# A nanobody on the aromatic patch and strand turn of a bacterial toxin

The nanobody covers a surface of a bacterial toxin where the start of the chain, a short helix and several strands come together. Much of this patch is aromatic and hydrophobic, while at one side a turn between strands offers exposed backbone for hydrogen bonding.

Target sequence: MYEWDEDKEARNRAKHRIGFSSVWQFEWDTAVYERDDRYDYGEERFRAFGYIGERPFCLVYTPRGENLRIISLRPMHEKEARRYGISKR

Starting nanobody: EVQLVESGGGLVQPGGSLRLSCAASDYTFGGYRMGWYRQAPGKGREFVAAILNPEIINYADSVKGRFTISRDNSKNTVYLQMNSLRAEDTAVYYCAADNLSNPDDKYWGQGTQVTVSS

This is the structural model for those sequences.
């Protein structure tokens, strides 16, 4: 289902104050999706902008076999959330 | 409660095509990730493909480029288009539903037989 690199998870938690296990509360049905083409990562990467609870988050992930590999998870800034149409509720 | 019913299996020659369908009994099923698994005689179950929506699709390496998964939420149905079939694709194919928000919330169909033989 979900997988991640433990070192990346630790860095994400230190930087953004959220662990990757919070992905279980991510609302996929109402999320806005986009391919992450900002760099050549050597793999397809995607962003999902969606809610965890009442707050909007940006989730970066990639498919790996049957799993979604979680790369980063962070709160969205208010202007960013407004741009993608996903405000705090 | 979700019930899953597979159909579309059968006997086909190598290089042929089949389209599997999996009908779900509950419209709230649209919130689940739908997938296909297969099990050949004497082997463990293996992952084939999964779809939550057109932006979130997974394939096993062994089927990538040959199989296409899709879903039609208006019909509560998920499909597996299988092209360029090979003998090693022979198996019982199971539809599955996974809740990306609850690891304990999983459903399985009864399976449909696919046989690829000359």
């Amino acid at each position: 289902m979900y997988e991640w690199d433990e070192d990346k998870e630790a860095r994400n938690r230190a930087k953004h104050r959220i662990g990757f296990s919070s992905v279980w509360q991510f609302e996929w049905d109402t999320a806005v999706y986009e391919r992450d083409d900002r760099y050549d990562y050597g793999e397809e990467r995607f962003r999902a902008f969606g809610y965890i609870g009442e707050r909007p988050f940006c989730l970066v992930y990639t498919p790996r076999g049957e799993n979604l590999r979680i790369i980063s998870l962070r709160p969205m800034h208010e202007k960013e959330a407004r741009r993608y149409g996903i405000s705090k509720r | 409660e979700v019930q899953l019913v597979e159909s579309g299996g059968g006997l086909v020659q190598p290089g042929g095509s089949l389209r599997l369908s999996c009908a779900a009994s509950d419209y709230t099923f649209g919130g689940y990730r739908m997938g296909w698994y297969r099990q050949a005689p004497g082997k463990g179950r293996e992952f084939v493909a999964a779809i939550l929506n057109p932006e979130i699709i997974n394939y096993a390496d062994s089927v990538k480029g040959r199989f296409t998964i899709s879903r039609d939420n208006s019909k509560n149905t998920v499909y597996l288009q299988m092209n360029s079939l090979r003998a090693e694709d022979t198996a019982v194919y199971y539809c599955a539903a996974d809740n990306l928000s609850n690891p304990d919330d999983k459903y399985w169909g009864q399976g449909t037989q696919v046989t690829v033989s000359s």

All structures and changes in binding described here are computational predictions, with no laboratory measurement behind them. Residues are numbered sequentially along each chain, not by an antibody scheme.

In the starting design, the binder's CDR2 loop lays Leu52, Glu55 and Ile56 over a patch formed by target Trp28, Tyr33, Tyr61 and Leu68. Binder Arg33 in CDR1, Phe47 in the framework and Asn58 in CDR2 meet the target's turn around Gly65 and Glu66, while CDR3 covers target Met1, Tyr2, Trp24 and Trp28. Each mutant is made from the incumbent, the best nanobody so far, and is compared with it.

## The target's turn and the rim near Trp24

Arg33→Lys is predicted to bind worse. Lysine keeps arginine's hydrogen bond to the backbone of target Glu66, and binder Tyr37 gains contact with that glutamate. However, binder Ile56 loses target Trp28 and Leu68, and binder Asn58 loses its bond to the target's Asn67 backbone. Arginine may therefore help to seat CDR2 in a way that charge alone does not.

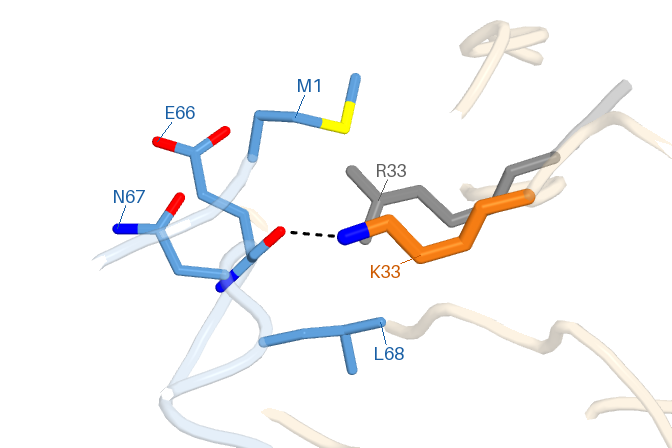
Arg33→Lys near target Met1, Glu66, Asn67 and Leu68, with the old side chain gray, the new one orange and target residues blue. In every panel, a dashed line is a polar contact in that particular model; only those that persist from model to model count as bonds in the text.

With Ser101→Asp, predicted binding is much weaker. The serine only grazes target Trp24 and Phe26, yet the mutant cannot be placed reliably on the toxin. A negative charge may be poorly tolerated beside these rings.

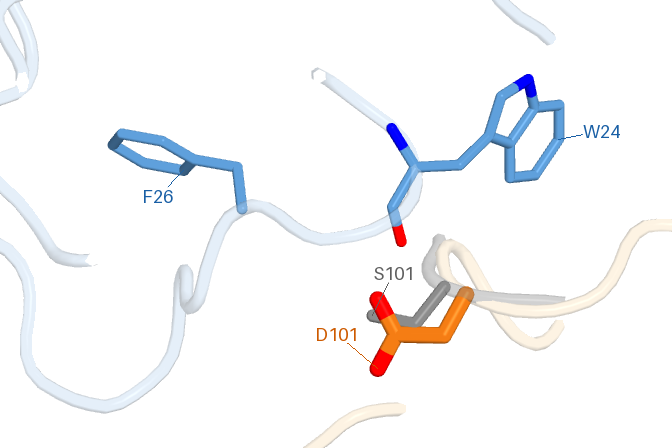
Ser101→Asp beside target Trp24 and Phe26.

## The aromatic patch and its margins

Ile56→Trp + Ser101→Tyr gives a predicted loss. Tryptophan retains isoleucine's contacts with target Trp28 and Leu68 but trades target Tyr33 and Tyr61 for Met1 and Tyr2. The new tyrosine only skims the surface, and binder Leu100 loses its packing and backbone hydrogen bond with target Tyr2. The large indole may crowd Leu100, although neither substitution is tested alone.

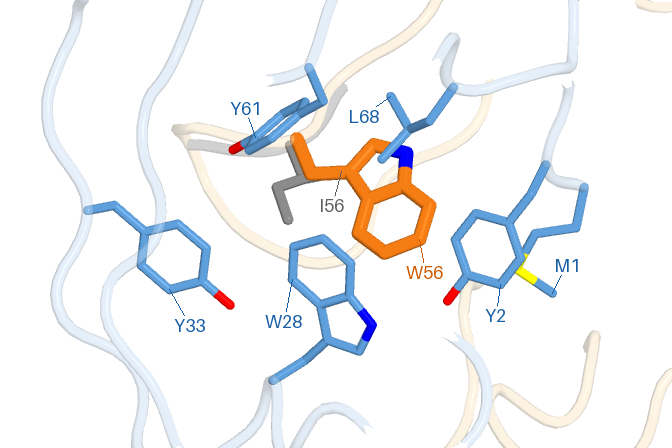
Ile56→Trp among target Met1, Tyr2, Trp28, Tyr33, Tyr61 and Leu68.

Asn53→Ser reduces predicted binding. Both side chains make only marginal contact with target Tyr33, so the contacts do not explain the result.

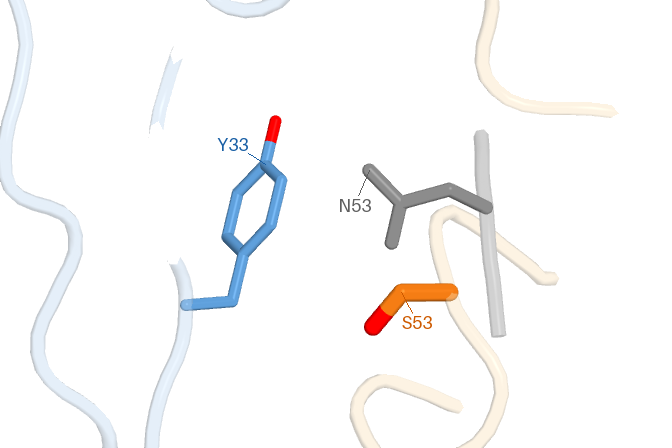
Asn53→Ser next to target Tyr33.

Asn102→Leu improves predicted binding, and this mutant becomes the incumbent. Like asparagine, leucine just brushes target Trp24, while elsewhere binder Tyr37 gains a hydrogen bond to target Glu66. The benefit may be indirect, perhaps arising from the shape of CDR3.

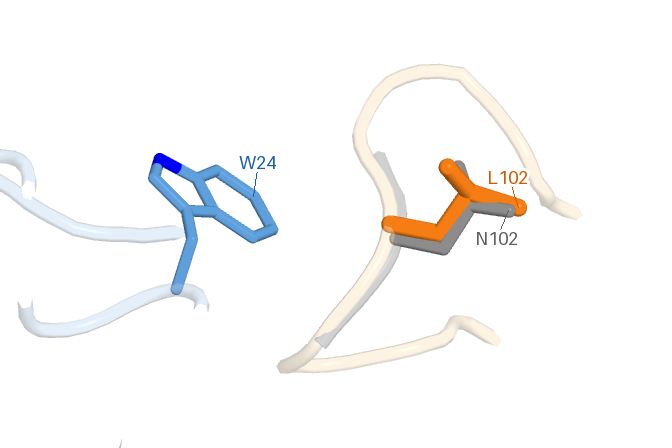
Asn102→Leu next to target Trp24.

## From the Glu66 turn to Trp28

For Asn58→His, predicted binding is weaker. Histidine still rests against target Pro63 but lacks asparagine's hydrogen bonds to the backbone of target Gly65 and Asn67. CDR2 also loses contacts with target Tyr33 and Trp28. A new salt bridge from binder Lys106 to target Glu66 apparently fails to compensate.

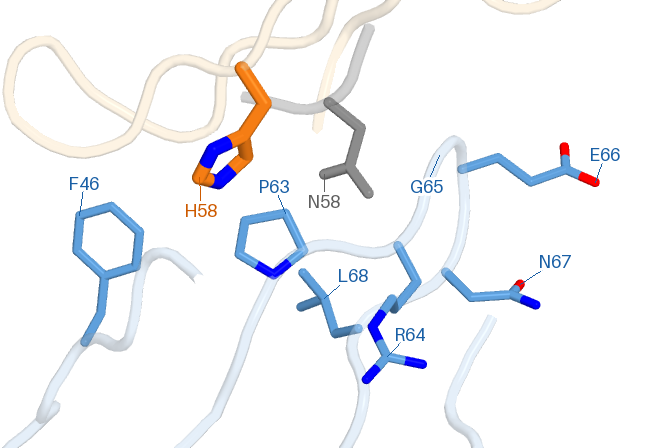
Asn58→His beside the target segment from Pro63 to Leu68.

Arg33→Ser + Leu100→Tyr brings a large predicted loss, with no dependable model of the complex. In the incumbent, the arginine bonds to the target's Glu66 backbone, and the leucine fits among target Met1, Tyr2 and Trp28. Serine may be too short or tyrosine too bulky, but their effects cannot be separated.

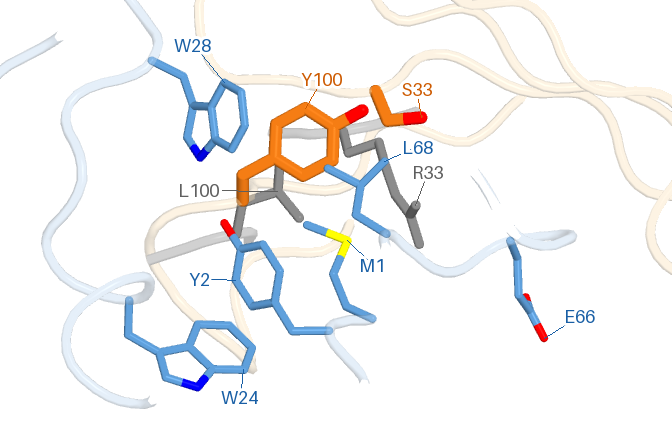
Arg33→Ser + Leu100→Tyr with target Met1, Tyr2, Trp24, Trp28, Glu66 and Leu68.

The Leu52→Thr mutant is predicted to bind far worse. Leucine lies against target Trp28, whereas the shorter, more polar threonine leaves that ring and scarcely reaches target Leu68. Neighboring CDR2 residues also lose contacts with target Tyr33 and Leu68, suggesting that covering Trp28 steadies the whole loop.

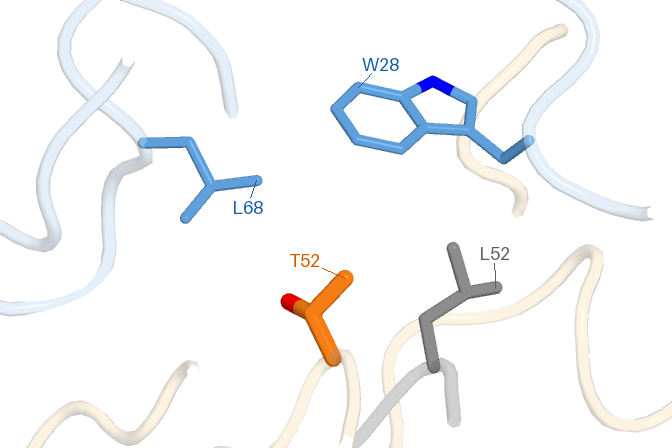
Leu52→Thr with target Trp28 and Leu68.

Arg33→Tyr sharply reduces predicted binding. The binder's new ring contacts target Leu68 but gives up the hydrogen bond to the target's Glu66 backbone. As with lysine here, binder Ile56 loses target Leu68 and binder Asn58 loses target Asn67. Added contacts from binder Tyr37 and Lys106 to target Glu66 seem a poor replacement.

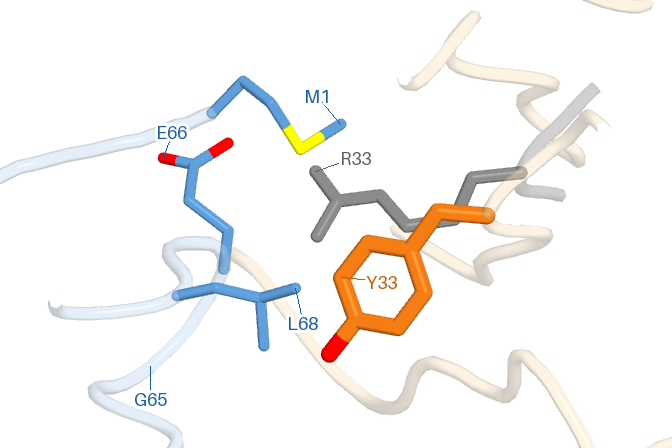
Binder Arg33→Tyr with target Met1, Gly65, Glu66 and Leu68.

## CDR3 against the Trp24 helix

After Pro103→Tyr, predicted binding is much weaker. Proline sits against target Trp24, a common pairing of rings, while the tyrosine mutant has no reliable bound arrangement. Proline also restricts the backbone, so both fit and loop shape may be at stake.

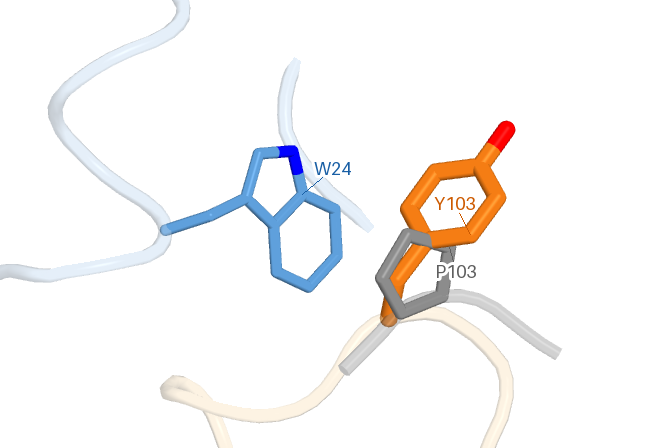
Pro103→Tyr beside target Trp24.

Leu102→Gly causes a large predicted loss. Although leucine hardly contacts target Trp24, the complex becomes uncertain without it. Glycine's flexibility may unsettle CDR3, consistent with the indirect role suggested by Asn102→Leu.

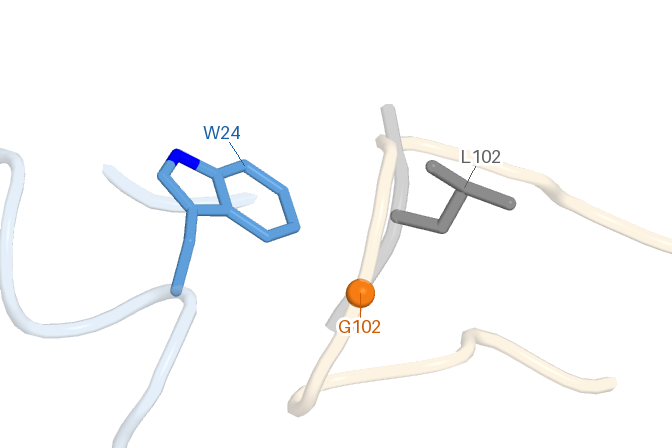
Leu102→Gly beside target Trp24.

## CDR2 along the target's strands

Ile56→Ser leaves predicted binding about unchanged, and the incumbent stays. Serine gives up target Trp28, Tyr33 and Leu68 but keeps contact with target Tyr61 and adds a hydrogen bond to it. Binder Gly31 and Arg33 gain bonds to target Asp29 and Gly65, respectively, while other contacts to target Tyr33 and Glu66 disappear. These exchanges appear to cancel.

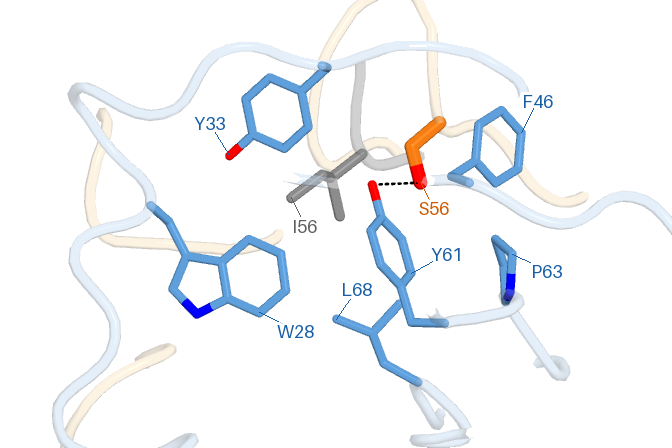
Ile56→Ser among target Trp28, Tyr33, Tyr61 and Leu68.

Asn58→Gln is predicted to bind about equally well and is not carried forward. Glutamine preserves the contact with target Pro63 and the bonds to the Gly65 and Asn67 backbone, and also reaches target Glu66 and Leu68. The shared amide seems to be what matters, since the extra contacts bring no evident benefit.

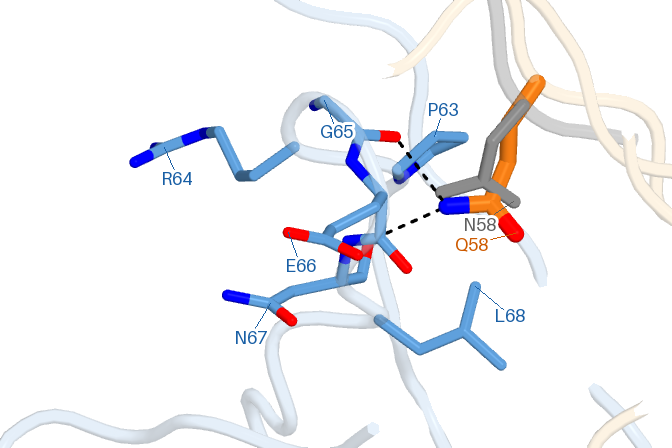
Asn58→Gln along target Pro63 to Leu68.

With Ile56→Val, predicted binding is stronger, and valine joins Leu102 in the incumbent. Both side chains touch target Trp28, Tyr33, Tyr61 and Leu68, so the contacts alone give no explanation. The smaller valine may fit the same site with less strain.

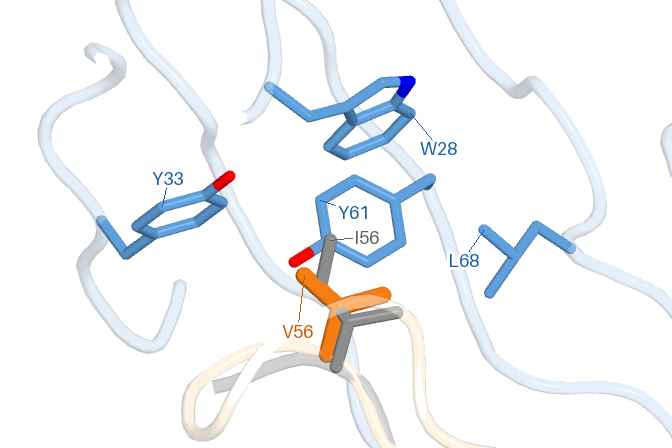
Ile56→Val among target Trp28, Tyr33, Tyr61 and Leu68.

Leu52→Tyr + Glu55→Met yields a predicted gain, and both substitutions enter the incumbent. Tyrosine keeps target Trp28 covered and adds a hydrogen bond to the target's Asp29 backbone. Where glutamate meets only target Tyr33, the flexible, nonpolar methionine extends across target Tyr33, Glu34, Arg35 and Phe46, and its backbone bonds to target Tyr61. Either substitution, or both, could be responsible.

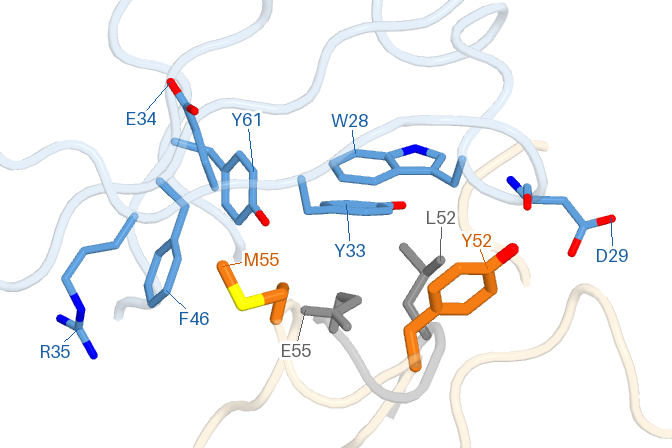
Leu52→Tyr + Glu55→Met with target Trp28, Asp29, Tyr33, Glu34, Arg35, Phe46 and Tyr61.

## The flanks at Trp24 and Gly65

Predicted binding is greatly reduced by Tyr59→Pro + Pro103→Ile. Isoleucine maintains the contact with target Trp24, while the new proline loses tyrosine's faint touch on target Gly65. Binder Tyr52 shifts from target Trp28 and Asp29 toward Met1 and Leu68. Proline at 59 may distort CDR2, but removing it from 103 could matter as well.

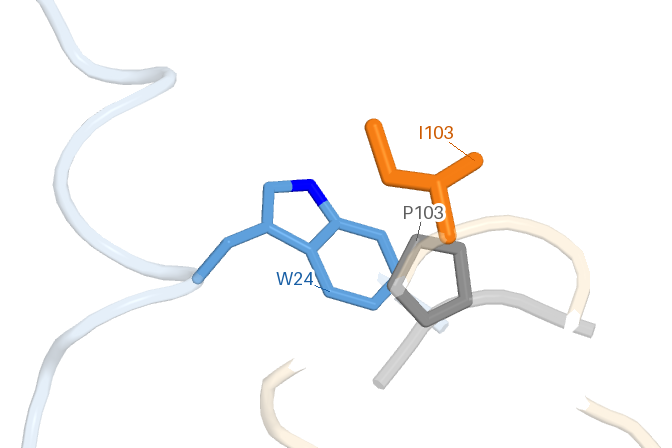
Pro103→Ile beside target Trp24.

Asn58→Phe is predicted to bind much worse. The ring touches target Pro63, Glu66 and Leu68 but cannot reproduce the amide's hydrogen bonds to the turn. Binder Tyr52 again leaves target Trp28 and Asp29, and binder Met55 loses its bond to target Tyr61. As with histidine, losing hold of the turn's backbone seems to disturb the rest of CDR2.

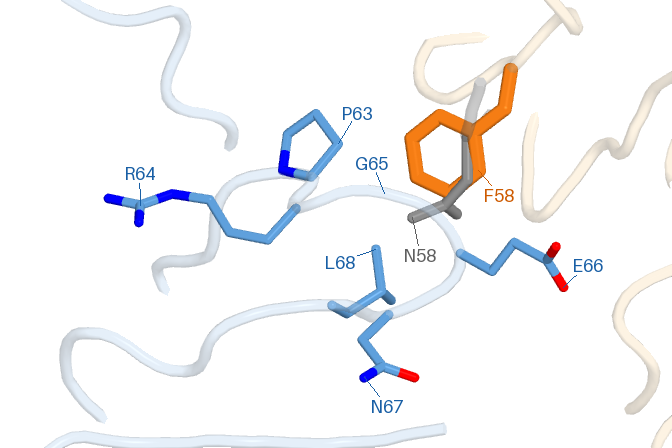
Asn58→Phe along target Pro63 to Leu68.

## The interface as a whole

The best design carries Leu52→Tyr + Glu55→Met + Ile56→Val + Asn102→Leu. It is predicted to bind far better than the starting nanobody, and its interface is modelled with confidence.

Final nanobody: EVQLVESGGGLVQPGGSLRLSCAASDYTFGGYRMGWYRQAPGKGREFVAAIYNPMVINYADSVKGRFTISRDNSKNTVYLQMNSLRAEDTAVYYCAADNLSLPDDKYWGQGTQVTVSS

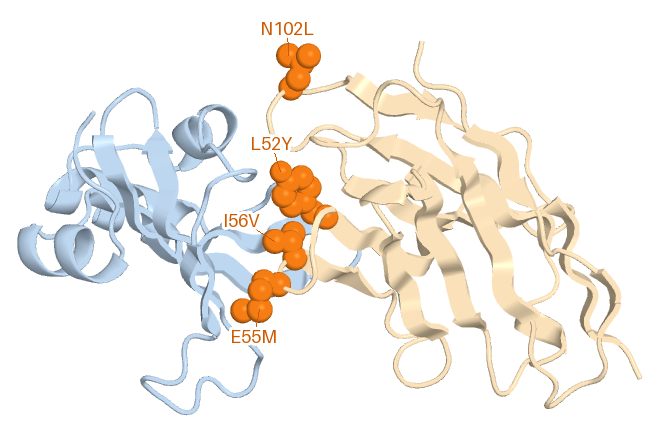
The final complex, with the target pale blue, the binder pale orange and side chains that differ from the start as orange spheres.

At the target's turn, the predictions favor binder side chains that hydrogen-bond to backbone: arginine at 33, where even lysine falls short, and an asparagine or glutamine at 58. Over the aromatic patch, they favor a compact valine at binder position 56 and a residue at 52 large enough to cover target Trp28, with Tyr52 and Met55 the best pairing tried. In CDR3 they favor keeping Leu100 against the start of the target chain and Pro103 against target Trp24, with Ser101 and Leu102 between them.

The predictions argue against aromatic rings at binder positions 33, 58 and 103, threonine at 52, serine at 53, aspartate at 101 and glycine at 102. The residues at 53, 101 and 102 touch the toxin only lightly when tested, so sparse contact is no assurance that a position is free to change.